A protein surface built from helices and a connecting loop poses a mixed chemical problem: a binder has to cover aliphatic and aromatic side chains without leaving the polar groups among them buried and unpaired. Here that surface belonged to the regulatory protein RecX from a Lachnospiraceae bacterium, and the binder was an antibody Fv. All structures and binding outcomes were computational predictions, and none came from an assay.

Target sequence: MEELTRAKKRALYLLTDQDRTEKQLREKLEKTGYSGQVIEETIEYVRSFGYIDDLRYSVRYIEYYRSKKSAKRLRYDLLKKGVPADVIDSAFEEAGEWDERDQIRTLAEKKLSGKDMSDPKTYGKVANFLAGRGYRGDDIASVMREIFS

Starting design: VH: DVQLQESGPSLVKPSQTLSLTCSVTGDSVTKRLSSWIRKFPGNRLEYMGYVLSSGIMEYNPSLKSRISITRDTSKNQYYLDLNSVTTEDTATYYCANNPFVYWGQGTLVTVSA VL: DIVLTQSPATLSVTPGNSVSLSCRASQSILMPLHWYQQKSHESPRLLIKYSSERLSGIPSRFRGRGRGTRFRLSINSVETEDFGMYFCQQNFGLHITFGGGTKLEIK

Predicted complex (target, then binder):
Amino acid sequence: MEELTRAKKRALYLLTDQDRTEKQLREKLEKTGYSGQVIEETIEYVRSFGYIDDLRYSVRYIEYYRSKKSAKRLRYDLLKKGVPADVIDSAFEEAGEWDERDQIRTLAEKKLSGKDMSDPKTYGKVANFLAGRGYRGDDIASVMREIFS
Amino acid sequence: DVQLQESGPSLVKPSQTLSLTCSVTGDSVTKRLSSWIRKFPGNRLEYMGYVLSSGIMEYNPSLKSRISITRDTSKNQYYLDLNSVTTEDTATYYCANNPFVYWGQGTLVTVSA
Amino acid sequence: DIVLTQSPATLSVTPGNSVSLSCRASQSILMPLHWYQQKSHESPRLLIKYSSERLSGIPSRFRGRGRGTRFRLSINSVETEDFGMYFCQQNFGLHITFGGGTKLEIK
């Protein structure tokens, strides 16, 4: 009873400090040393009142970082933060579609800076760089075709 | 859309048990926090208690010995039982969900001899 | 328990003017302070969660702010549909509590 009360207050304190996924909050409470039962009851409490919400977290993360990271990288980041794959799918649906070709163009132009555009290897090196960043092949090809034309 | 509706008696005699039902449509009672709130004459609101999706419950300590909140997942309903009522329990009773985004209409319960 | 004291108890205003409603907590609240509107014969309606986040569909003339022990709900250019009761509610302490309410009425 008293341990659960302390755990609830600790969880609220940690969530005021920064937005967190359920896994991130669980890990913080485990490090403090609360029992597993107390941790799970605390997680249920904060989830039920909406203090944590992995879907909300994921949508905000996608919206904030989609100008800087590919959709593939965003998905990887959220998996690493402990968000379940089905919640990530829902978050991408809620965030809606966006066009990554502007991001690809910006990165491609930076990578092409100072390169010999007539070198047959230049296209492939830049395209492979963009693929390594997780961008879609169709989008890469579309942007690279425009740049090299 | 989620909708909640309170049902039960509008008049209860002192010393009896007040029993109310909240019927939920558009969502499952097991997905969201289920709660009861009452509004006294004079516009004071009092949070009575909740049951989490897991079945864990917490009651307002002023009601702790008299209150029970239960649910029936097959009927998609949850219930309030308040024992040993007095005229001071006269209020409009609300059920609320998610946690307080969706509210029922409220039902006035008068405790009178 | 955390006591929420709302002031004033009644606030008379001419439509078009702006008002600020106060909610004071008996101890510091980190984030979970919420604002509700209740018009006559209606259920409470959540306006602002977490001190400052308006719910979808709430007009931008409603603004919440505050931290610690002092919180405010501002209504810019009050409209006739805004009259009614306003409550604050906290969910930081062991138990949920509501403020005593402020009645917003036409002057």

Binder residues carry the prefix H: (heavy chain) or L: (light chain), and target residues carry none. Numbering is sequential along each chain. The starting design, which had no reliable placement on RecX, served as the first lead.

In round 1, H:Ser53Lys with H:Pro99Leu was expected to decrease binding relative to the current lead. Neither design docked convincingly, so no contacts could explain the difference.

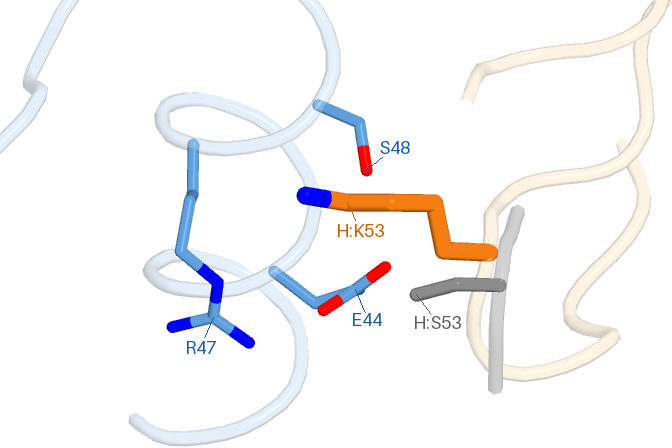
H:Ser53Lys, with the old side chain in gray, the new in orange, and target Glu44, Arg47 and Ser48 in blue. The close-ups each come from a single predicted structure, whose polar contacts are dashed; only those that persist from model to model count as bonds in the text.

Round 2 paired H:Leu33Ala with H:Asn98Gly, and the predicted interaction gained strength, making this variant the current lead. A defined pose emerged, in which H:Ala33 of CDR-H1 formed a backbone-to-backbone hydrogen bond with Ser48 and rested against Phe49, while H:Gly98 of CDR-H3 grazed both. Smaller side chains may have let the loops approach the helix end, although neither substitution was tested alone.

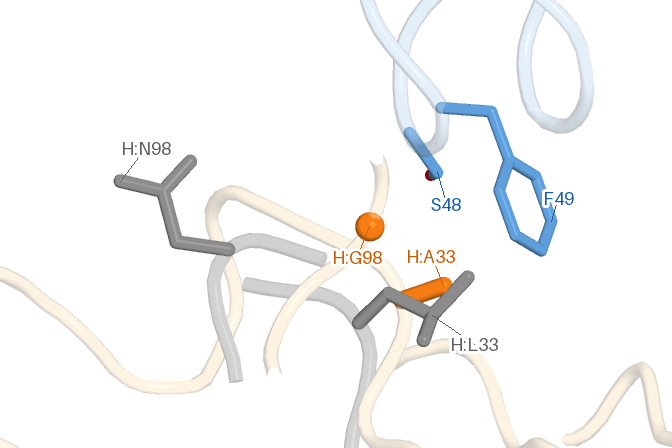
H:Leu33Ala and H:Asn98Gly beside target Ser48 and Phe49.

In round 3, H:Leu52Arg with L:Leu94Ile was predicted to bind far worse than the current lead. H:Leu52 had lain against Glu44 and Ser48, and L:Leu94 had only brushed Thr5; afterwards, no dependable pose remained. Arginine in a packed position seemed the likelier cause, but the effects were not separated.

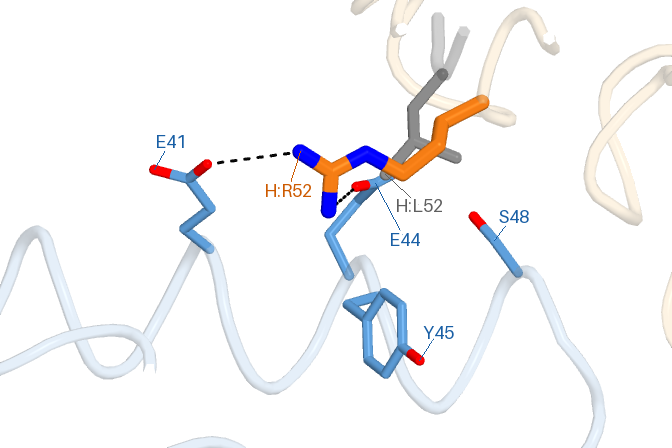
H:Leu52Arg with target Glu41, Glu44, Tyr45 and Ser48.

In the round 4 simulations, H:Tyr50Val was predicted to bind less favorably than the current lead. The CDR-H2 tyrosine had spanned Tyr45 and Phe49, whereas valine reached only Phe49. H:Ser54 also lost its hydrogen bond to Glu44. New contacts from H:Ala33 and H:Ser53 to Ser48 apparently could not compensate for the missing ring.

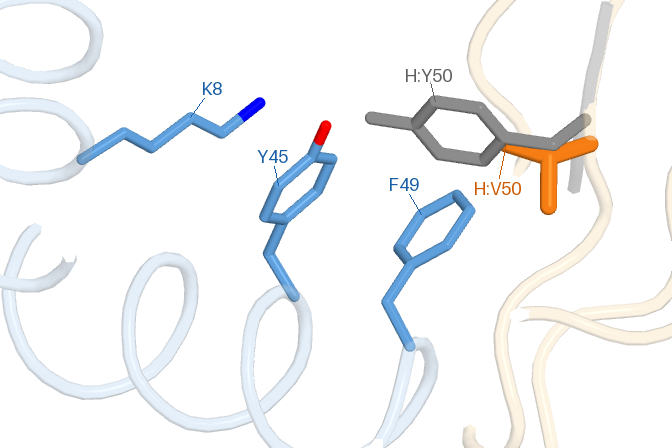
H:Tyr50Val near target Lys8, Tyr45 and Phe49.

With L:Met31Phe in round 5, binding was expected to stay about level, and the current lead was retained. The CDR-L1 methionine had contacted Leu12, Leu15 and Thr16. Phenylalanine exchanged Leu15 for Tyr51, while H:Ala33 gained packing with Ser48 and L:Tyr50 lost its hydrogen bond to the Gly50 backbone, suggesting a roughly even trade.

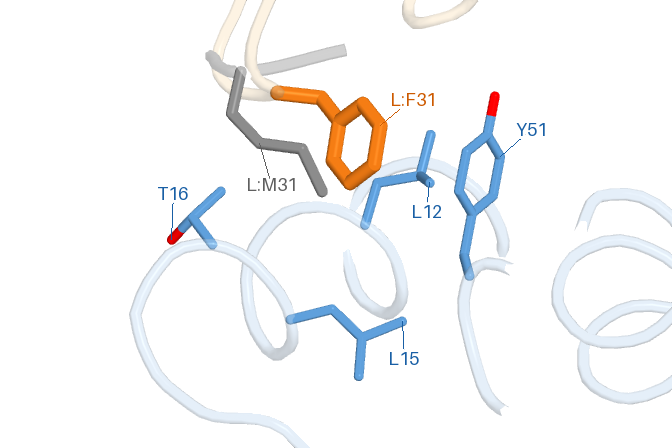
L:Met31Phe with target Leu12, Leu15, Thr16 and Tyr51.

Round 6 introduced L:Pro32Tyr, whose modelled interaction gained greatly in strength, and this variant became the current lead. Proline at this CDR-L1 position had met only Tyr51. Tyrosine kept that contact, extended across Leu12 and Thr16, and hydrogen-bonded to the Leu12 backbone. L:Leu30 also settled against Thr16, and H:Ala33 against Ser48. The ring probably covered a largely nonpolar patch while its hydroxyl found a polar partner.

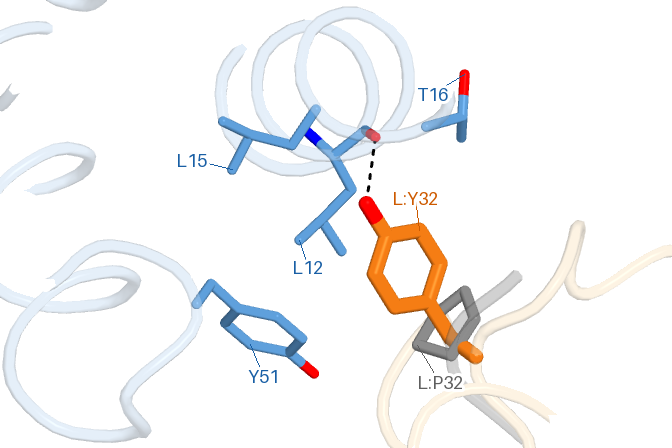
L:Pro32Tyr with target Leu12, Leu15, Thr16 and Tyr51.

In round 7, H:Lys31Ile with L:Ile96Asp was predicted to bind far worse than the current lead. H:Lys31 had scarcely reached Ser48, whereas L:Ile96 had packed against Phe49, and the variant could not be placed reliably. Burying a carboxylate beside an aromatic face is costly, which offered a plausible but unisolated explanation.

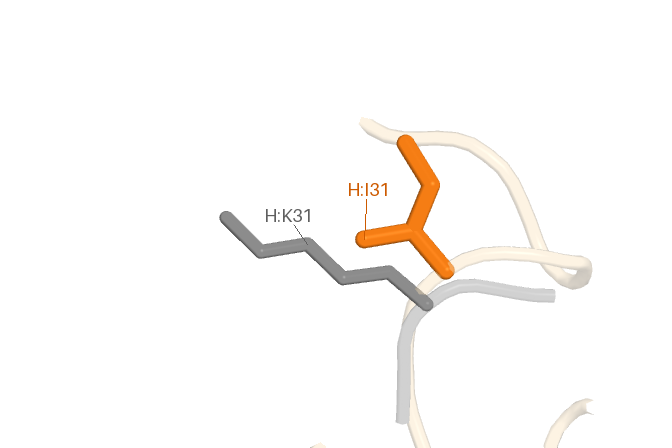
H:Lys31Ile overlaid on the earlier design's pose, with no target residue near enough to draw.

Simulated in round 8, H:Ser35Val with L:Ile96Met was computed to bind about as favorably as the current lead and was not kept. Valine, like serine, only skimmed Phe49, and methionine preserved the packing of isoleucine on that ring, although H:Ser53 lost its backbone hydrogen bond to Glu44. Position L:96 thus appeared to tolerate another nonpolar side chain.

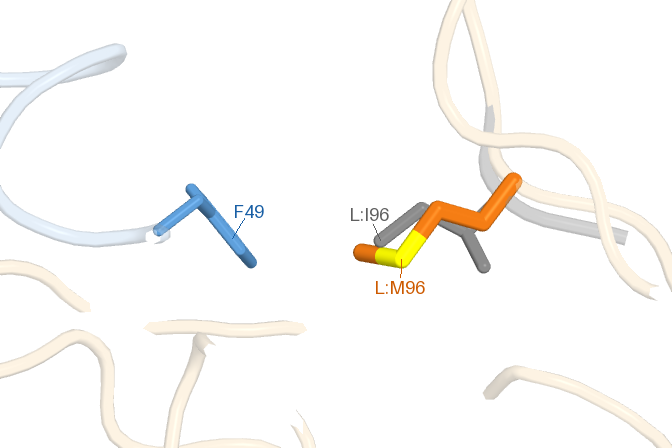
L:Ile96Met beside target Phe49.

With H:Ser53Pro in round 9, expected binding stayed roughly level, leaving the current lead in place. Serine had hydrogen-bonded to Glu44 through both backbone and side chain, while proline made only glancing contact with Glu44 and Ser48. Those bonds seemingly added little, perhaps because water could satisfy the glutamate equally well.

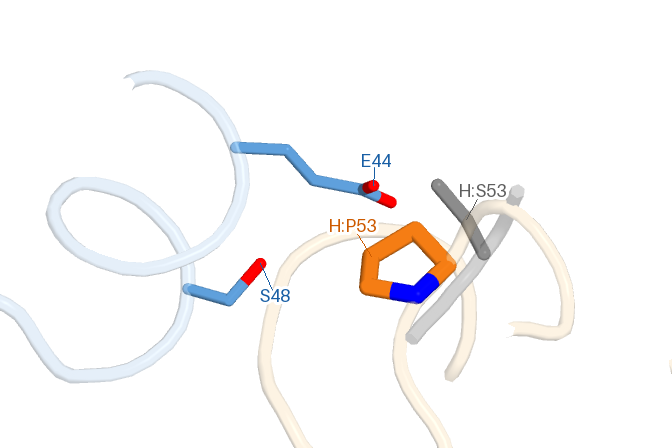
H:Ser53Pro near target Glu44 and Ser48.

Round 10 combined L:Tyr32Leu with L:Tyr50Leu, and the computed interaction lost strength against the current lead. Both leucines retained their predecessors' packing partners, but the hydrogen bond from L:32 to the Leu12 backbone disappeared. So did the packing of H:Pro99 on Phe49 and L:Leu30 on Thr16, and the bond from L:Asn91 to Tyr45. Despite a new hydrogen bond from L:His34 to Tyr51, aliphatic bulk seemed an incomplete replacement for this pair of tyrosines.

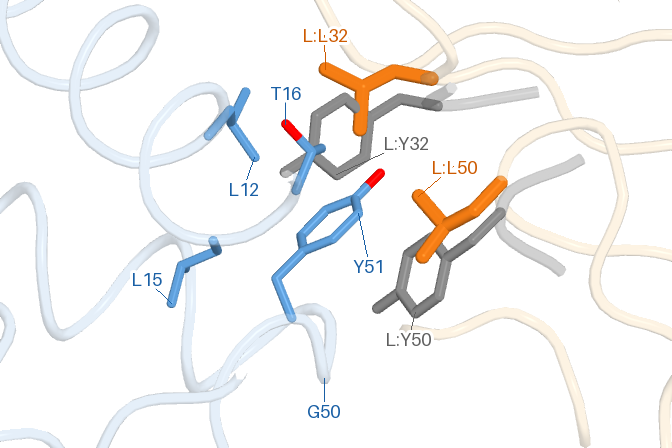
L:Tyr32Leu and L:Tyr50Leu with target Leu12, Thr16, Gly50 and Tyr51.

In round 11, H:Ala33Tyr with L:Tyr32Val was predicted to bind far worse than the current lead. No trustworthy pose survived. Tyrosine may have crowded the close approach of H:33 to Ser48 and Phe49, while valine lacked the reach and hydroxyl with which L:Tyr32 had engaged Leu12. Either or both could have been responsible.

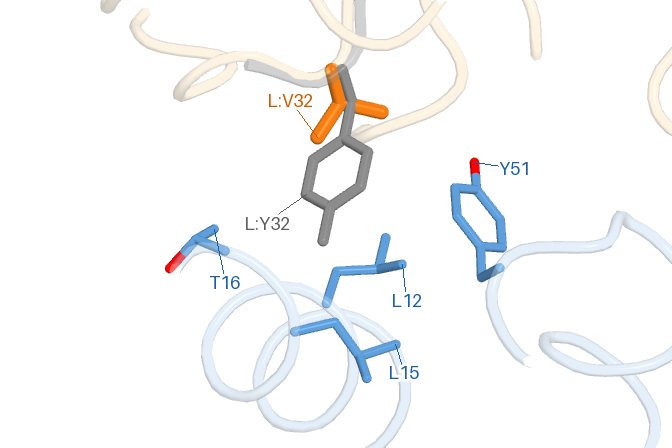
L:Tyr32Val overlaid on the earlier design's pose, with target Leu12, Leu15, Thr16 and Tyr51.

In the round 12 simulations, H:Ile56His with H:Gly98Tyr was predicted to bind less favorably than the current lead. Isoleucine had rested on Glu41, whereas histidine merely brushed Glu41 and Glu44. H:Tyr98 added packing on Phe49 and Gly50 and a hydrogen bond to the Phe49 backbone. However, H:Pro99 and H:Phe100 lost their hold on Phe49, and H:Arg32 its bond to the Arg47 backbone, so the new ring may have displaced its neighbors.

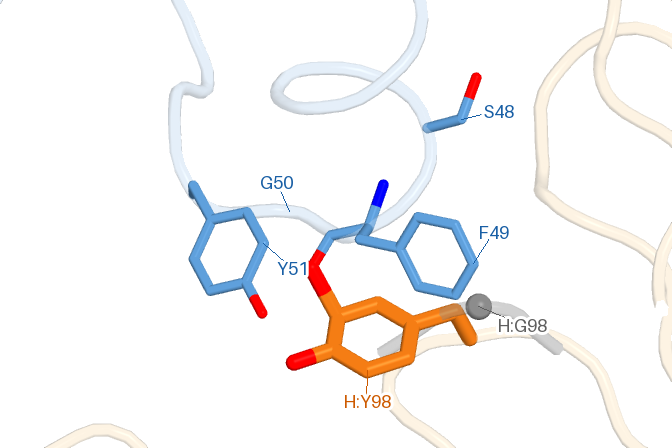
H:Gly98Tyr with target Ser48, Phe49, Gly50 and Tyr51.

In round 13, H:Arg32Tyr with L:Asn91Ile was expected to increase binding, and the variant became the current lead. At H:32, packing on Ser48 replaced a salt bridge with Asp53 and the Arg47 backbone bond. In CDR-L3, isoleucine gave up the asparagine's side-chain hydrogen bonds to Tyr45 and Tyr51 but kept its backbone bond and packing with Tyr51. The backbone bond from H:Ser53 to Glu44 and the contact of L:Ile96 with Phe49 also lapsed. These contacts did not explain the gain, though a lower cost of shedding water might.

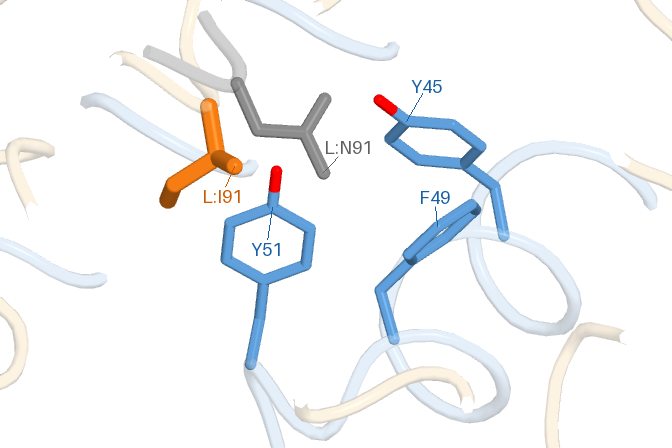
L:Asn91Ile near target Tyr45, Phe49 and Tyr51.

Round 14 paired H:Phe100Ile with L:Tyr50Thr, and the predicted interaction lost strength against the current lead. H:Phe100 had lain against Phe49, and L:Tyr50 had contacted Tyr51 and hydrogen-bonded to the Gly50 backbone. Neither smaller replacement touched the target consistently. L:Leu30 and L:Tyr32 also left Thr16, and L:Ile91 lost its backbone bond to Tyr51. A new salt bridge from L:Arg67 to Asp17, with packing of L:Ile91 and L:Ile96 on Phe49, apparently fell short of compensating.

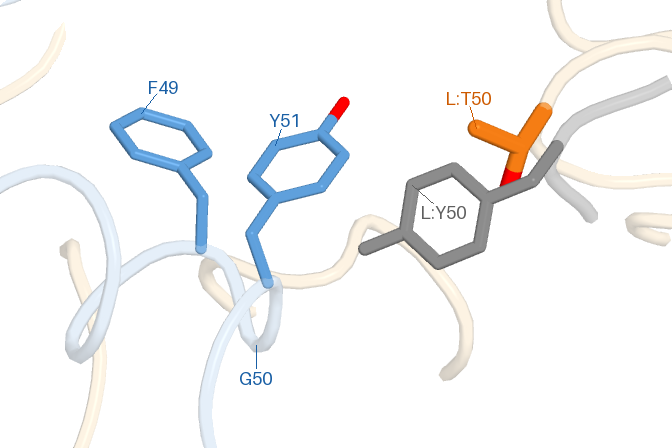
L:Tyr50Thr with target Phe49, Gly50 and Tyr51.

The best design overall was that of round 13, carrying H:Arg32Tyr, H:Leu33Ala, H:Asn98Gly, L:Pro32Tyr and L:Asn91Ile. It had a confidently modelled interface and was predicted to bind far better than the starting design.

Final design: VH: DVQLQESGPSLVKPSQTLSLTCSVTGDSVTKYASSWIRKFPGNRLEYMGYVLSSGIMEYNPSLKSRISITRDTSKNQYYLDLNSVTTEDTATYYCANGPFVYWGQGTLVTVSA VL: DIVLTQSPATLSVTPGNSVSLSCRASQSILMYLHWYQQKSHESPRLLIKYSSERLSGIPSRFRGRGRGTRFRLSINSVETEDFGMYFCQQIFGLHITFGGGTKLEIK

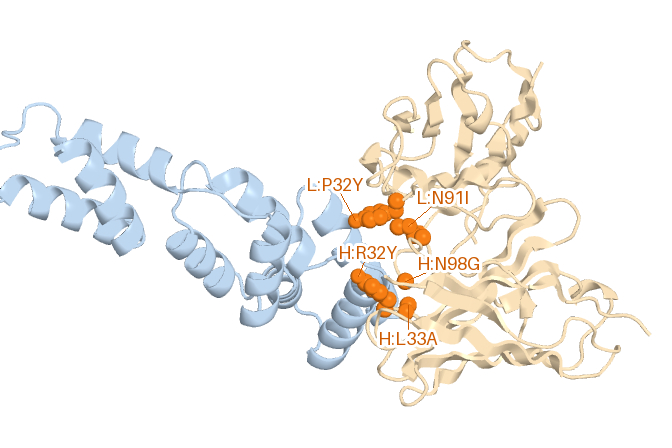
The whole final complex, with the target in pale blue, the binder in pale orange, and side chains differing from the start as orange spheres.

Taken together, the predictions favored a binder that surrounded target Tyr45, Phe49 and Tyr51 with aromatic and nonpolar side chains. The clearest preferences were for tyrosine at L:32, bridging Leu12, Thr16 and Tyr51, and at H:50, spanning Tyr45 and Phe49. Paired substitutions supported, less directly, small residues at H:33 and H:98, rings at H:32, H:100 and L:50, and nonpolar residues at H:52, L:91 and L:96. Hydrogen bonds to the backbone of Leu12, Ser48 and Gly50 accompanied this packing, whereas those from H:Ser53 and the salt bridge to Asp53 appeared dispensable. The predictions disfavored variants that trimmed the interface rings, added bulk at H:33 or H:98, or placed charge at H:52 or L:96.